Scientist: The target is a Tim10/DDP family zinc finger protein from Paramecium: MDDQQTEIRMMYKNLTTDLRNKYSPHYNLYQKQTLDEKINCFKQNTQQPDLYYKCFAAIDERMQSNSVQLQQSFNKIEIEDSGCQQKCKDSYQQDNLKQNMCLKKCMEDLRDKAFKLQDTFYQAILKSNPEFKKIK

The starting nanobody, numbered sequentially like the target, is: EVQLVESGGGVVQPGGSLRLSCVASRIDSGIYRMAWYRQTPGNQRDWLATIGLLGAKKYADSVKGRFTVSRDNAKNTVYLQMNSLRPEDTALYYCRDELFGYWGQGTLVTVSS

The predicted pose of the binder on its target:
């Protein structure tokens, strides 16, 4: 019984590890792109500090908006996974084997959704970055 | 098998701050979606905050702006930073593992002058 719960927890740990490993290069590239944009704010507005700060603020506002939207999307799929888990527990209260098979399916669906969310996110924010092609 | 242990509770004056910790032990795996609840005598446990596996956060209206949930996956730990504490925040505070519904034993927070 504890071994089956341990296996399911390991599947969730593997999801977070796999997401981090696949998308760390994308995150790093996004951070570099953002820094380059901020440097350009300074180069174009060196004589007018108000324009420089407005340029910086616009970039920060976009970064914050992107972060909030991604967080909301992950929260949605995690809520869906919680509902999936509850259905498994309700449907198979007396059959631990079937319950655990059901829970693994919930985890597999979450995994697919999480990878698609990350792909969609980075495609949208990096599509015009020529270095993006070097990341698979 | 998983064991959740809350800590960081204590006595604090109104307006003060406390940081609660919830450590998950007896597992080699990471922590999943975790939540904080609190309970006063004679009442049901009230949900306060949830932090998702990937860091998404949600708060009850009663604590939004005052409480902040965070996580450290390397330490299997979830935190609740509580600021601007009020006497009505006095309660037993619990963390919960939302995957299998395990609860910790709770840590007591008392806010009084």
């Amino acid at each position: 019984m504890d071994d089956q719960q341990t296996e399911i927890r390991m599947m969730y740990k593997n999801l977070t590890t796999d997401l981090r490993n696949k998308y760390s290069p994308h995150y790093n590239l996004y951070q570099k792109q953002t820094l380059d944009e901020k440097i350009n704010c300074f180069k174009q507005n060196t004589q007018q500090p108000d324009l420089y700060y407005k340029c910086f603020a616009a970039i920060d506002e976009r970064m914050q908006s992107n972060s909030v939207q991604l967080q909301q999307s992950f929260n949605k799929i995690e809520i869906e996974d919680s509902g999936c888990q509850q259905k498994c527990k309700d449907s198979y209260q007396q059959d631990n084997l079937k319950q655990n098979m059901c829970l693994k399916k919930c985890m597999e669906d979450l995994r697919d959704k999480a990878f698609k969310l990350q792909d969609t996110f980075y495609q949208a924010i990096l599509k015009s970055n020529p270095e993006f092609k070097k990341i698979k | 098998e998983v064991q959740l242990v809350e800590s960081g509770g204590g006595v604090v004056q109104p307006g003060g701050s406390l940081r609660l910790s919830c450590v998950a032990s007896r597992i080699d795996s990471g922590i999943y979606r975790m939540a904080w609840y609190r309970q006063t005598p004679g009442n049901q446990r009230d949900w306060l905050a949830t932090i998702g596996l990937l860091g998404a956060k949600k708060y009850a209206d009663s604590v939004k702006g005052r409480f902040t949930v965070s996580r450290d996956n390397a330490k299997n730990t979830v935190y609740l930073q509580m600021n601007s504490l009020r006497p009505e925040d006095t309660a037993l505070y619990y963390c919960r593992d939302e995957l299998f519904g395990y609860w910790g034993q709770g840590t007591l927070v008392t806010v009084s002058s």

All structures and binding effects here come from computation, not measurement.

What does S29V+F100Q do to the nanobody?

Colleague: The modelled interaction gets much weaker. In the template, S29 in CDR1 lies against target R9 and K13, and F100 in CDR3 covers target Q5, I8 and R9. The variant cannot be placed reliably. Losing the aromatic ring may cost nonpolar contact, but either mutation could be responsible.

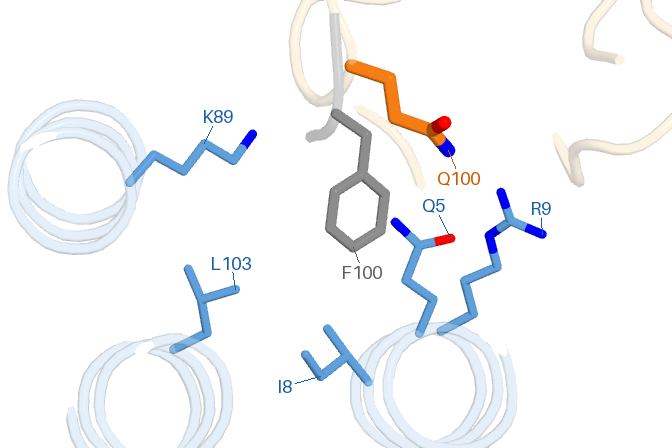
F100Q near target Q5, I8 and R9, with the old side chain gray, the new one orange and target residues blue. Throughout, dashed lines are the polar contacts of just the one model drawn; only those that persist from model to model count as bonds in the text.

Scientist: And S29Y+L99E?

Colleague: That pair is predicted to be harmful, and its position on the target is uncertain. L99 in CDR3 rests on target I8 and Y12, a nonpolar patch that may suit a charged glutamate poorly. The bulk added at binder position 29 is another suspect.

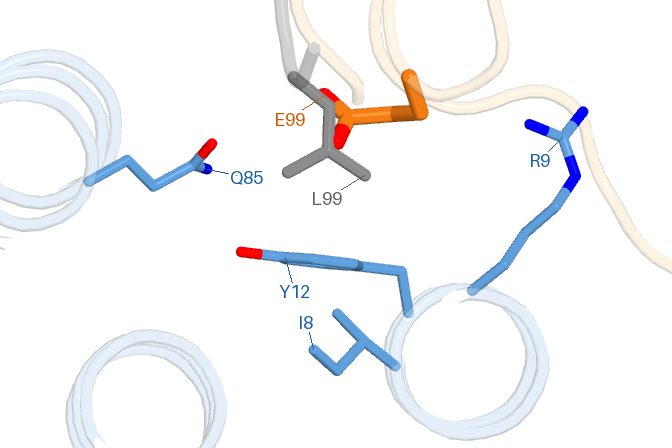
L99E beside target I8, R9, Y12 and Q85.

Scientist: What about D28S alone?

Colleague: It is predicted to be harmless, with no real gain. This CDR1 residue hydrogen-bonds to target K13 through its backbone, which serine does equally well. Neighboring S29 shifts its contact from target K13 to M10. The template keeps D28.

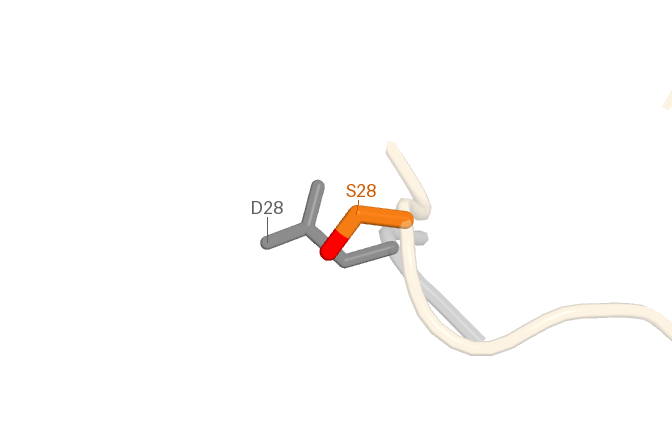
D28S, with no target residue near enough to draw.

Scientist: How does S29E+D97Q fare?

Colleague: The modelled interaction weakens, and no dependable binding mode emerges. Glutamate might seem suited to target R9 and K13, but D97 in CDR3 already forms a salt bridge with R9. Neutral glutamine cannot keep that charge pairing, which may explain the loss.

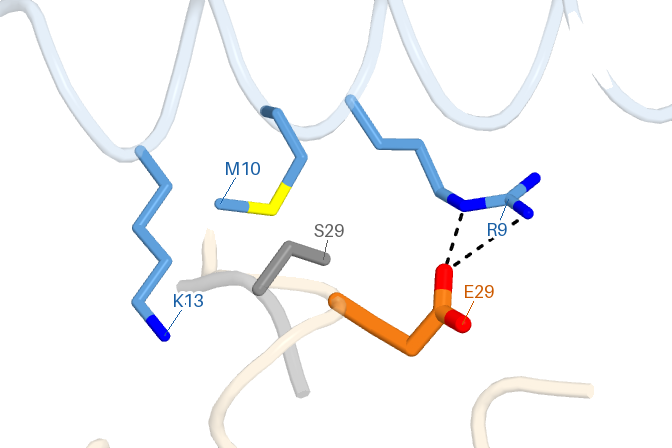
S29E near target R9, M10 and K13.

Scientist: What happens with D28L+L53Y?

Colleague: Together they are predicted to be harmful. L53 in CDR2 touches target T16, and its backbone bonds to target E78. Tyrosine may be too large there, or leucine may disturb CDR1, but the variant's placement is too uncertain to tell.

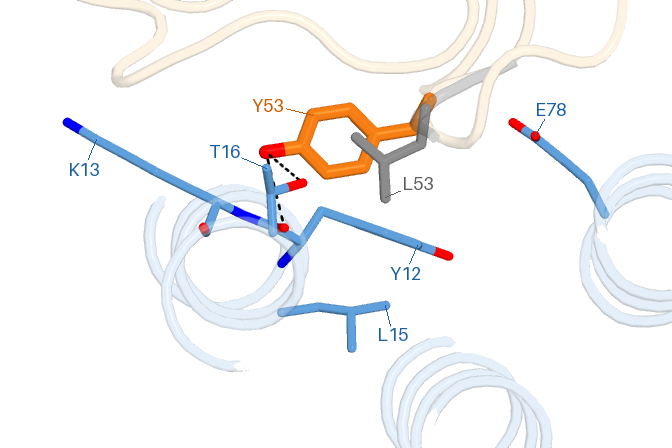
L53Y among target Y12, K13, L15, T16 and E78.

Scientist: Suppose the pair is L53Y+L54N.

Colleague: Then the modelled interaction becomes far weaker, again without a trustworthy pose. Besides enlarging residue 53, this replaces the CDR2 leucine that leans on target F74. Polar asparagine is plausibly a poor partner for that ring.

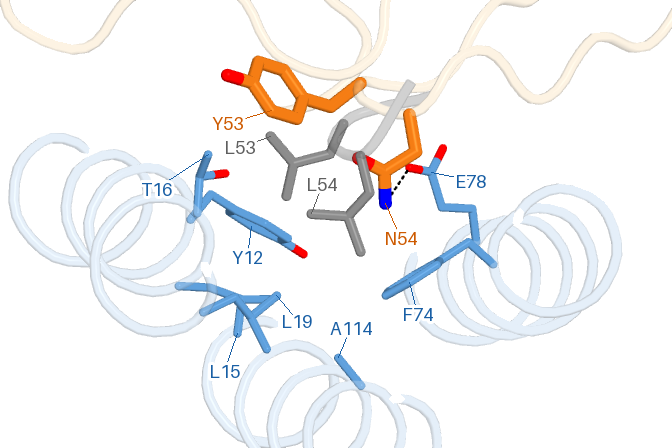
L53Y+L54N near target Y12, L15, T16, F74 and E78.

Scientist: What does S29G+L99P give?

Colleague: A stronger modelled interaction, so this becomes the template. G29 only grazes target R9, M10 and K13, where serine sat against R9 and K13. P99 gives up leucine's close contact with target I8 and Y12 and its backbone bond to K89. The gains lie elsewhere: binder I27 meets target R9, and the backbone of G30 hydrogen-bonds to it.

Binder V2's contact with R9 and D28's bond to K13 disappear, as does a like-charge approach between binder E1 and target D2. Flexible glycine and rigid proline may reseat the loops, though their contributions cannot be separated.

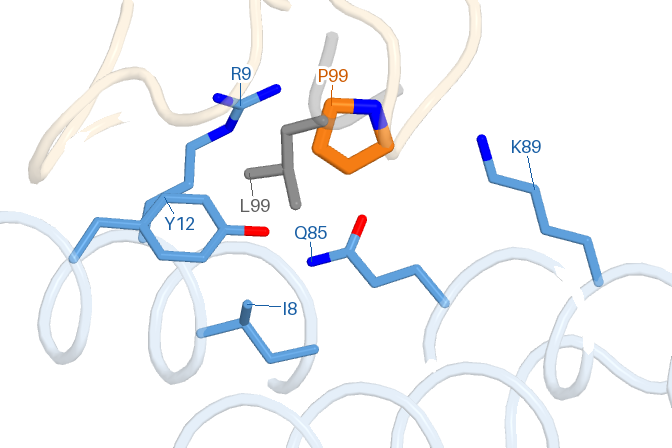
L99P near target I8, Y12, Q85 and K89.

Scientist: On that template, what about G30A?

Colleague: It is predicted to be harmful. Alanine keeps the backbone bonds to target R9 and adds contact with Y12 and K13. However, binder Y32 loses its packing against target D81, M107 and L110, while gaining a hydrogen bond to Q85. Even a methyl group seems enough to displace CDR1.

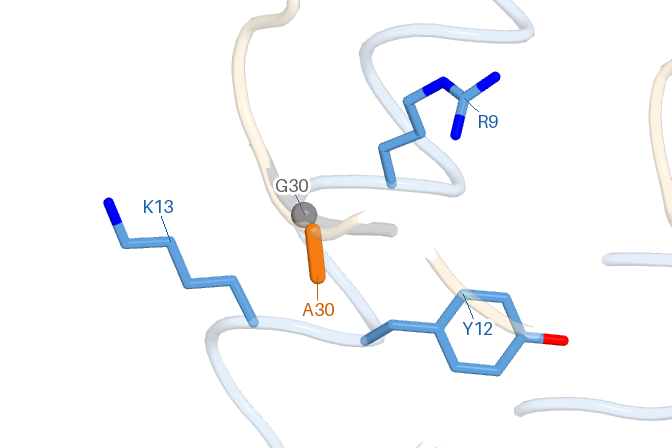
G30A beside target R9, Y12 and K13.

Scientist: And G29S+G52L?

Colleague: The modelled interaction weakens sharply, with no reliable fit. Serine undoes one of the retained mutations, while leucine replaces a CDR2 glycine that just brushes target E78. It could crowd that loop, but the pair leaves the cause open.

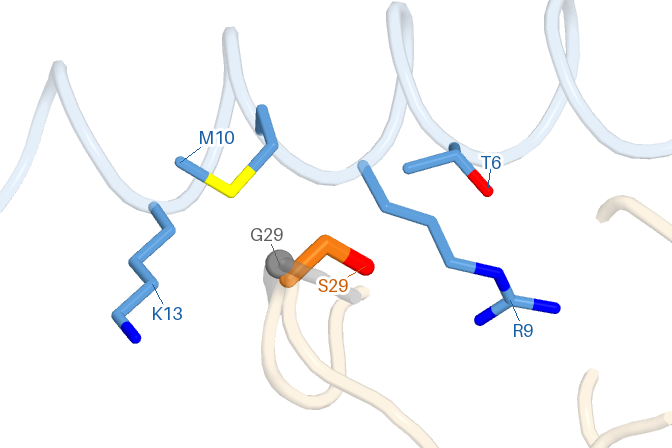
G29S near target T6, R9, M10 and K13.

Scientist: How about G30N+F100Y?

Colleague: This variant is predicted to be harmful. N30 touches target K13 but retains only part of glycine's hydrogen bonding to R9. Y100 keeps target Q5 and R9 but loses the phenylalanine's contacts with I8 and Y12. Binder Y32 also leaves target D81 and L110, and binder L53 leaves L15, suggesting a wider loosening.

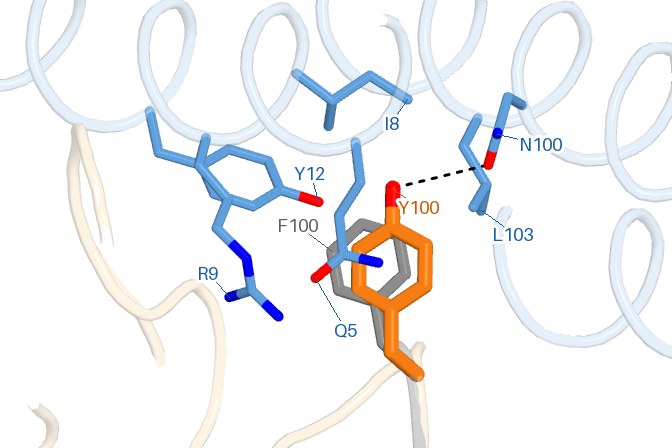
F100Y beside target Q5, I8, R9 and Y12.

Scientist: What comes of Y32W+Y102F?

Colleague: A much weaker modelled interaction. Y32 in CDR1 contacts target Y12, D81, Q85, M107 and L110, and hydrogen-bonds to D81. Tryptophan touches I8, Y12 and Q85 but loses the rest. In CDR3, F102 loses tyrosine's hydrogen bond to target Q5 and hardly reaches it. Both mutations remove a hydroxyl, and either loss could matter.

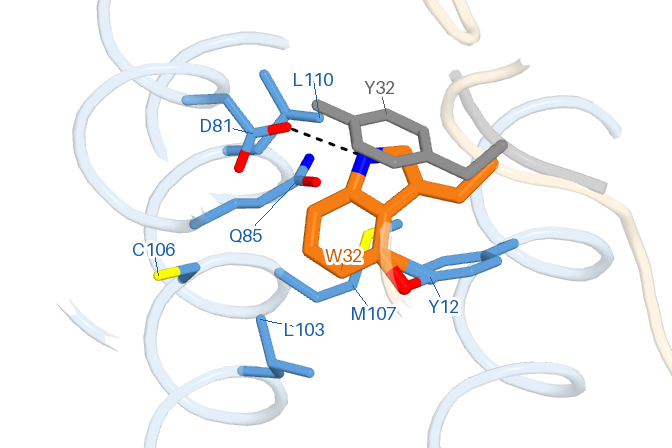
Y32W among target Y12, D81, Q85, M107 and L110.

Scientist: What does L54K do by itself?

Colleague: It is predicted to be very harmful, leaving no credible pose. The template's L54 nestles against target F74, E78 and L110. Although E78 is acidic, the site is largely hydrophobic, and burying a charged lysine there is probably costly.

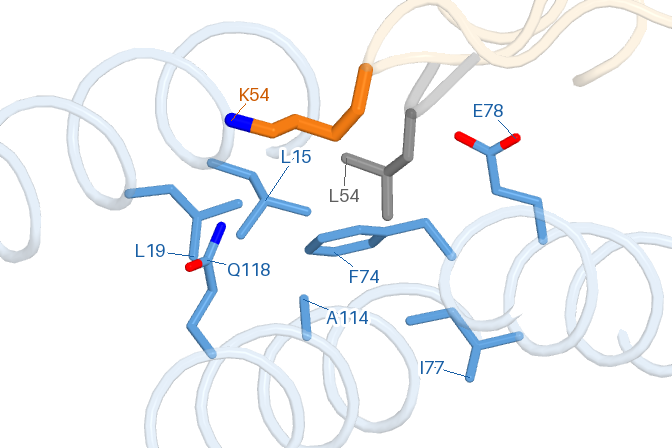
L54K near target L15, L19, F74, I77 and E78.

Scientist: And L54A+P99N?

Colleague: The modelled interaction gets far weaker. A54 keeps target F74 and its backbone bond to E78, but no longer packs against E78 or L110. Binder G55 and A56 lose their backbone bonds to E78 too. N99 gains hydrogen bonds to target Y12, Q85 and K89, and binder R33 gains one to E78, yet these apparently cannot compensate. This fits a need for hydrophobic bulk at 54, though N99 may share the blame.

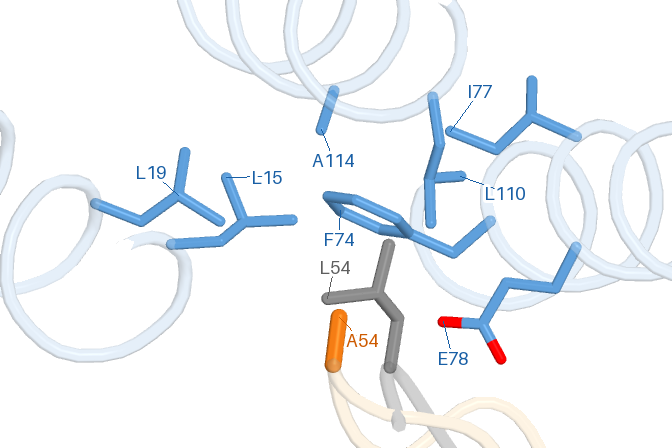
L54A near target L15, F74, E78 and L110.

Scientist: What is the effect of G29S+G30R?

Colleague: It is predicted to be strongly harmful. S29 presses on target R9 and R30 on K13, but glycine's backbone bonds to R9 vanish. Binder I27, Y32 and L53 lose contacts with target R9, D81 and L15, respectively, and binder R96 approaches the like-charged target K89. A large, positive side chain probably fits badly beside R9 and K13.

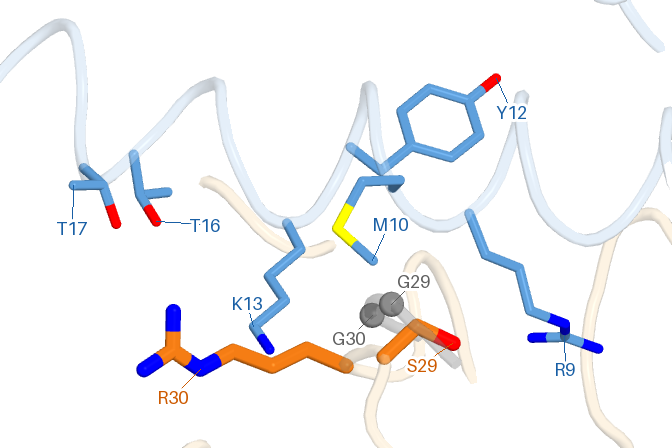
G29S+G30R near target R9, M10, Y12 and K13.

Scientist: How does G55A+D97Y turn out?

Colleague: The modelled interaction is greatly weakened, and the arrangement becomes uncertain. G55 in CDR2 offers its backbone to target E78, perhaps in a conformation alanine disfavors. Tyrosine also removes D97's salt bridge to target R9, so there are competing explanations.

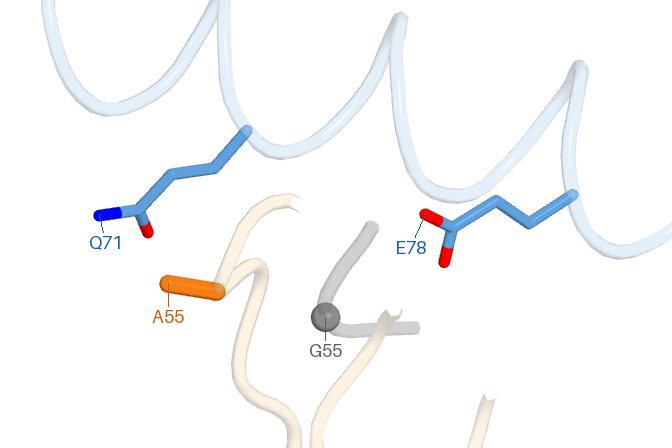
G55A beside target Q71 and E78.

Scientist: What about I27V+R33F?

Colleague: The modelled interaction gets much stronger, and both mutations enter the template. V27 touches target R9 just as isoleucine does. R33 in CDR1 hydrogen-bonds to target Q85 but sits near the positive K89. Phenylalanine removes that repulsion and lies across target E78, S82 and Q85, while binder A56 gains a backbone bond to N75. The contacts point toward R33F, although it is not tested alone.

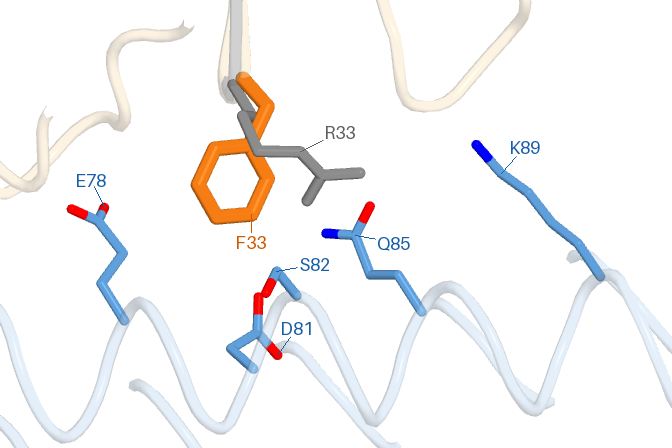
R33F beside target E78, S82, Q85 and K89.

Scientist: And A56L on top of that?

Colleague: It is predicted to be helpful and is carried forward. Like alanine, this CDR2 leucine contacts target N75 and E78 and keeps a backbone bond to E78, but it also reaches I79. That added hydrophobic contact seems to outweigh losing the backbone bond to N75 and binder Y32's contact with target Q85.

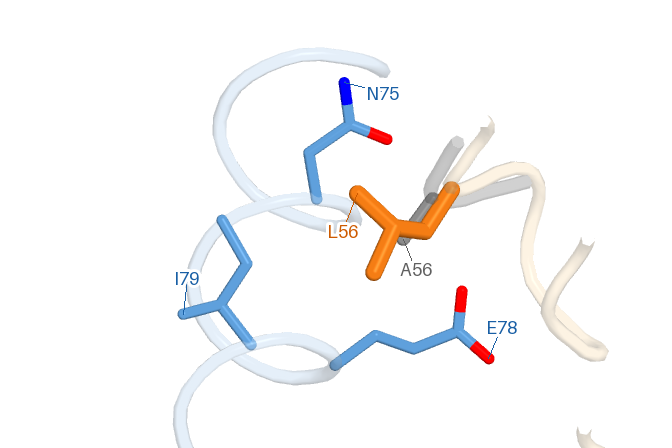
A56L against target N75, E78 and I79.

Scientist: What does G29K+G55Y do?

Colleague: It is predicted to be severely harmful, with no convincing placement. Lysine puts a positive charge near target R9 and K13, and tyrosine adds bulk where the CDR2 backbone meets target E78. Either could disrupt the fit.

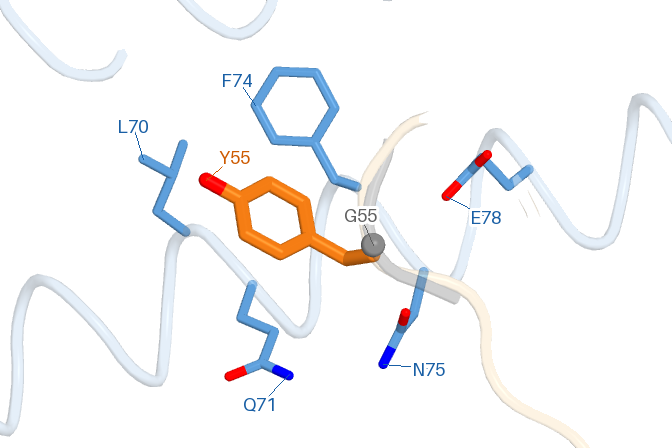
G55Y near target Q71, F74, N75 and E78.

Scientist: Which design comes out best overall?

Colleague: The template carrying I27V+S29G+R33F+A56L+L99P. Its modelled interaction is far stronger than the starting nanobody's, and its interface is confidently predicted. Its sequence is: EVQLVESGGGVVQPGGSLRLSCVASRVDGGIYFMAWYRQTPGNQRDWLATIGLLGLKKYADSVKGRFTVSRDNAKNTVYLQMNSLRPEDTALYYCRDEPFGYWGQGTLVTVSS

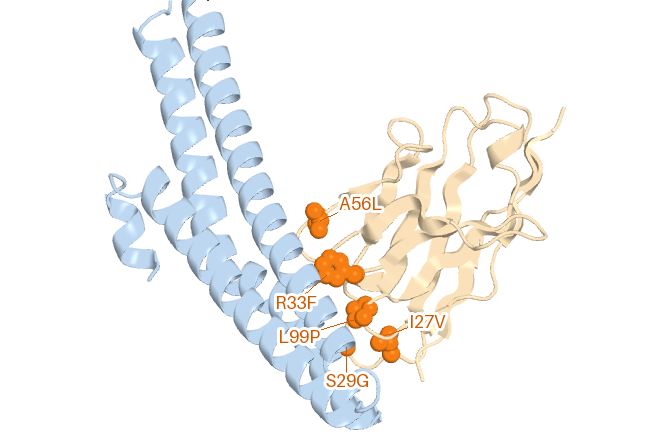
The final complex, with the target pale blue, the binder pale orange and the side chains that differ from the start as orange spheres.

Scientist: So what does this target want from a binder?

Colleague: The predictions favor a nanobody that fits closely against its helices with all three loops. Around target R9, they favor glycine at binder 30 for backbone bonding, valine at 27 and aspartate at 97 for the salt bridge. Glycine at 29 and proline at 99 help as a pair. Binder F100 covers target Q5, I8, R9 and Y12, while Y102 hydrogen-bonds to Q5.

Binder Y32 supplies a ring for target Y12, M107 and L110 and a hydroxyl for D81, and an uncharged aromatic at 33 suits target E78, S82 and Q85. In CDR2, leucines at 53, 54 and 56 cover target L15, F74, L110 and I79, while the backbone from 53 to 56, including G55, bonds to E78.

The clearest things to avoid are a side chain at binder 30 and lysine at 54. Evidence from paired mutations also argues against enlarging G52 or G55, replacing D97, changing the aromatics at 32, 100 and 102, or placing positive charge near target R9, K13 or K89.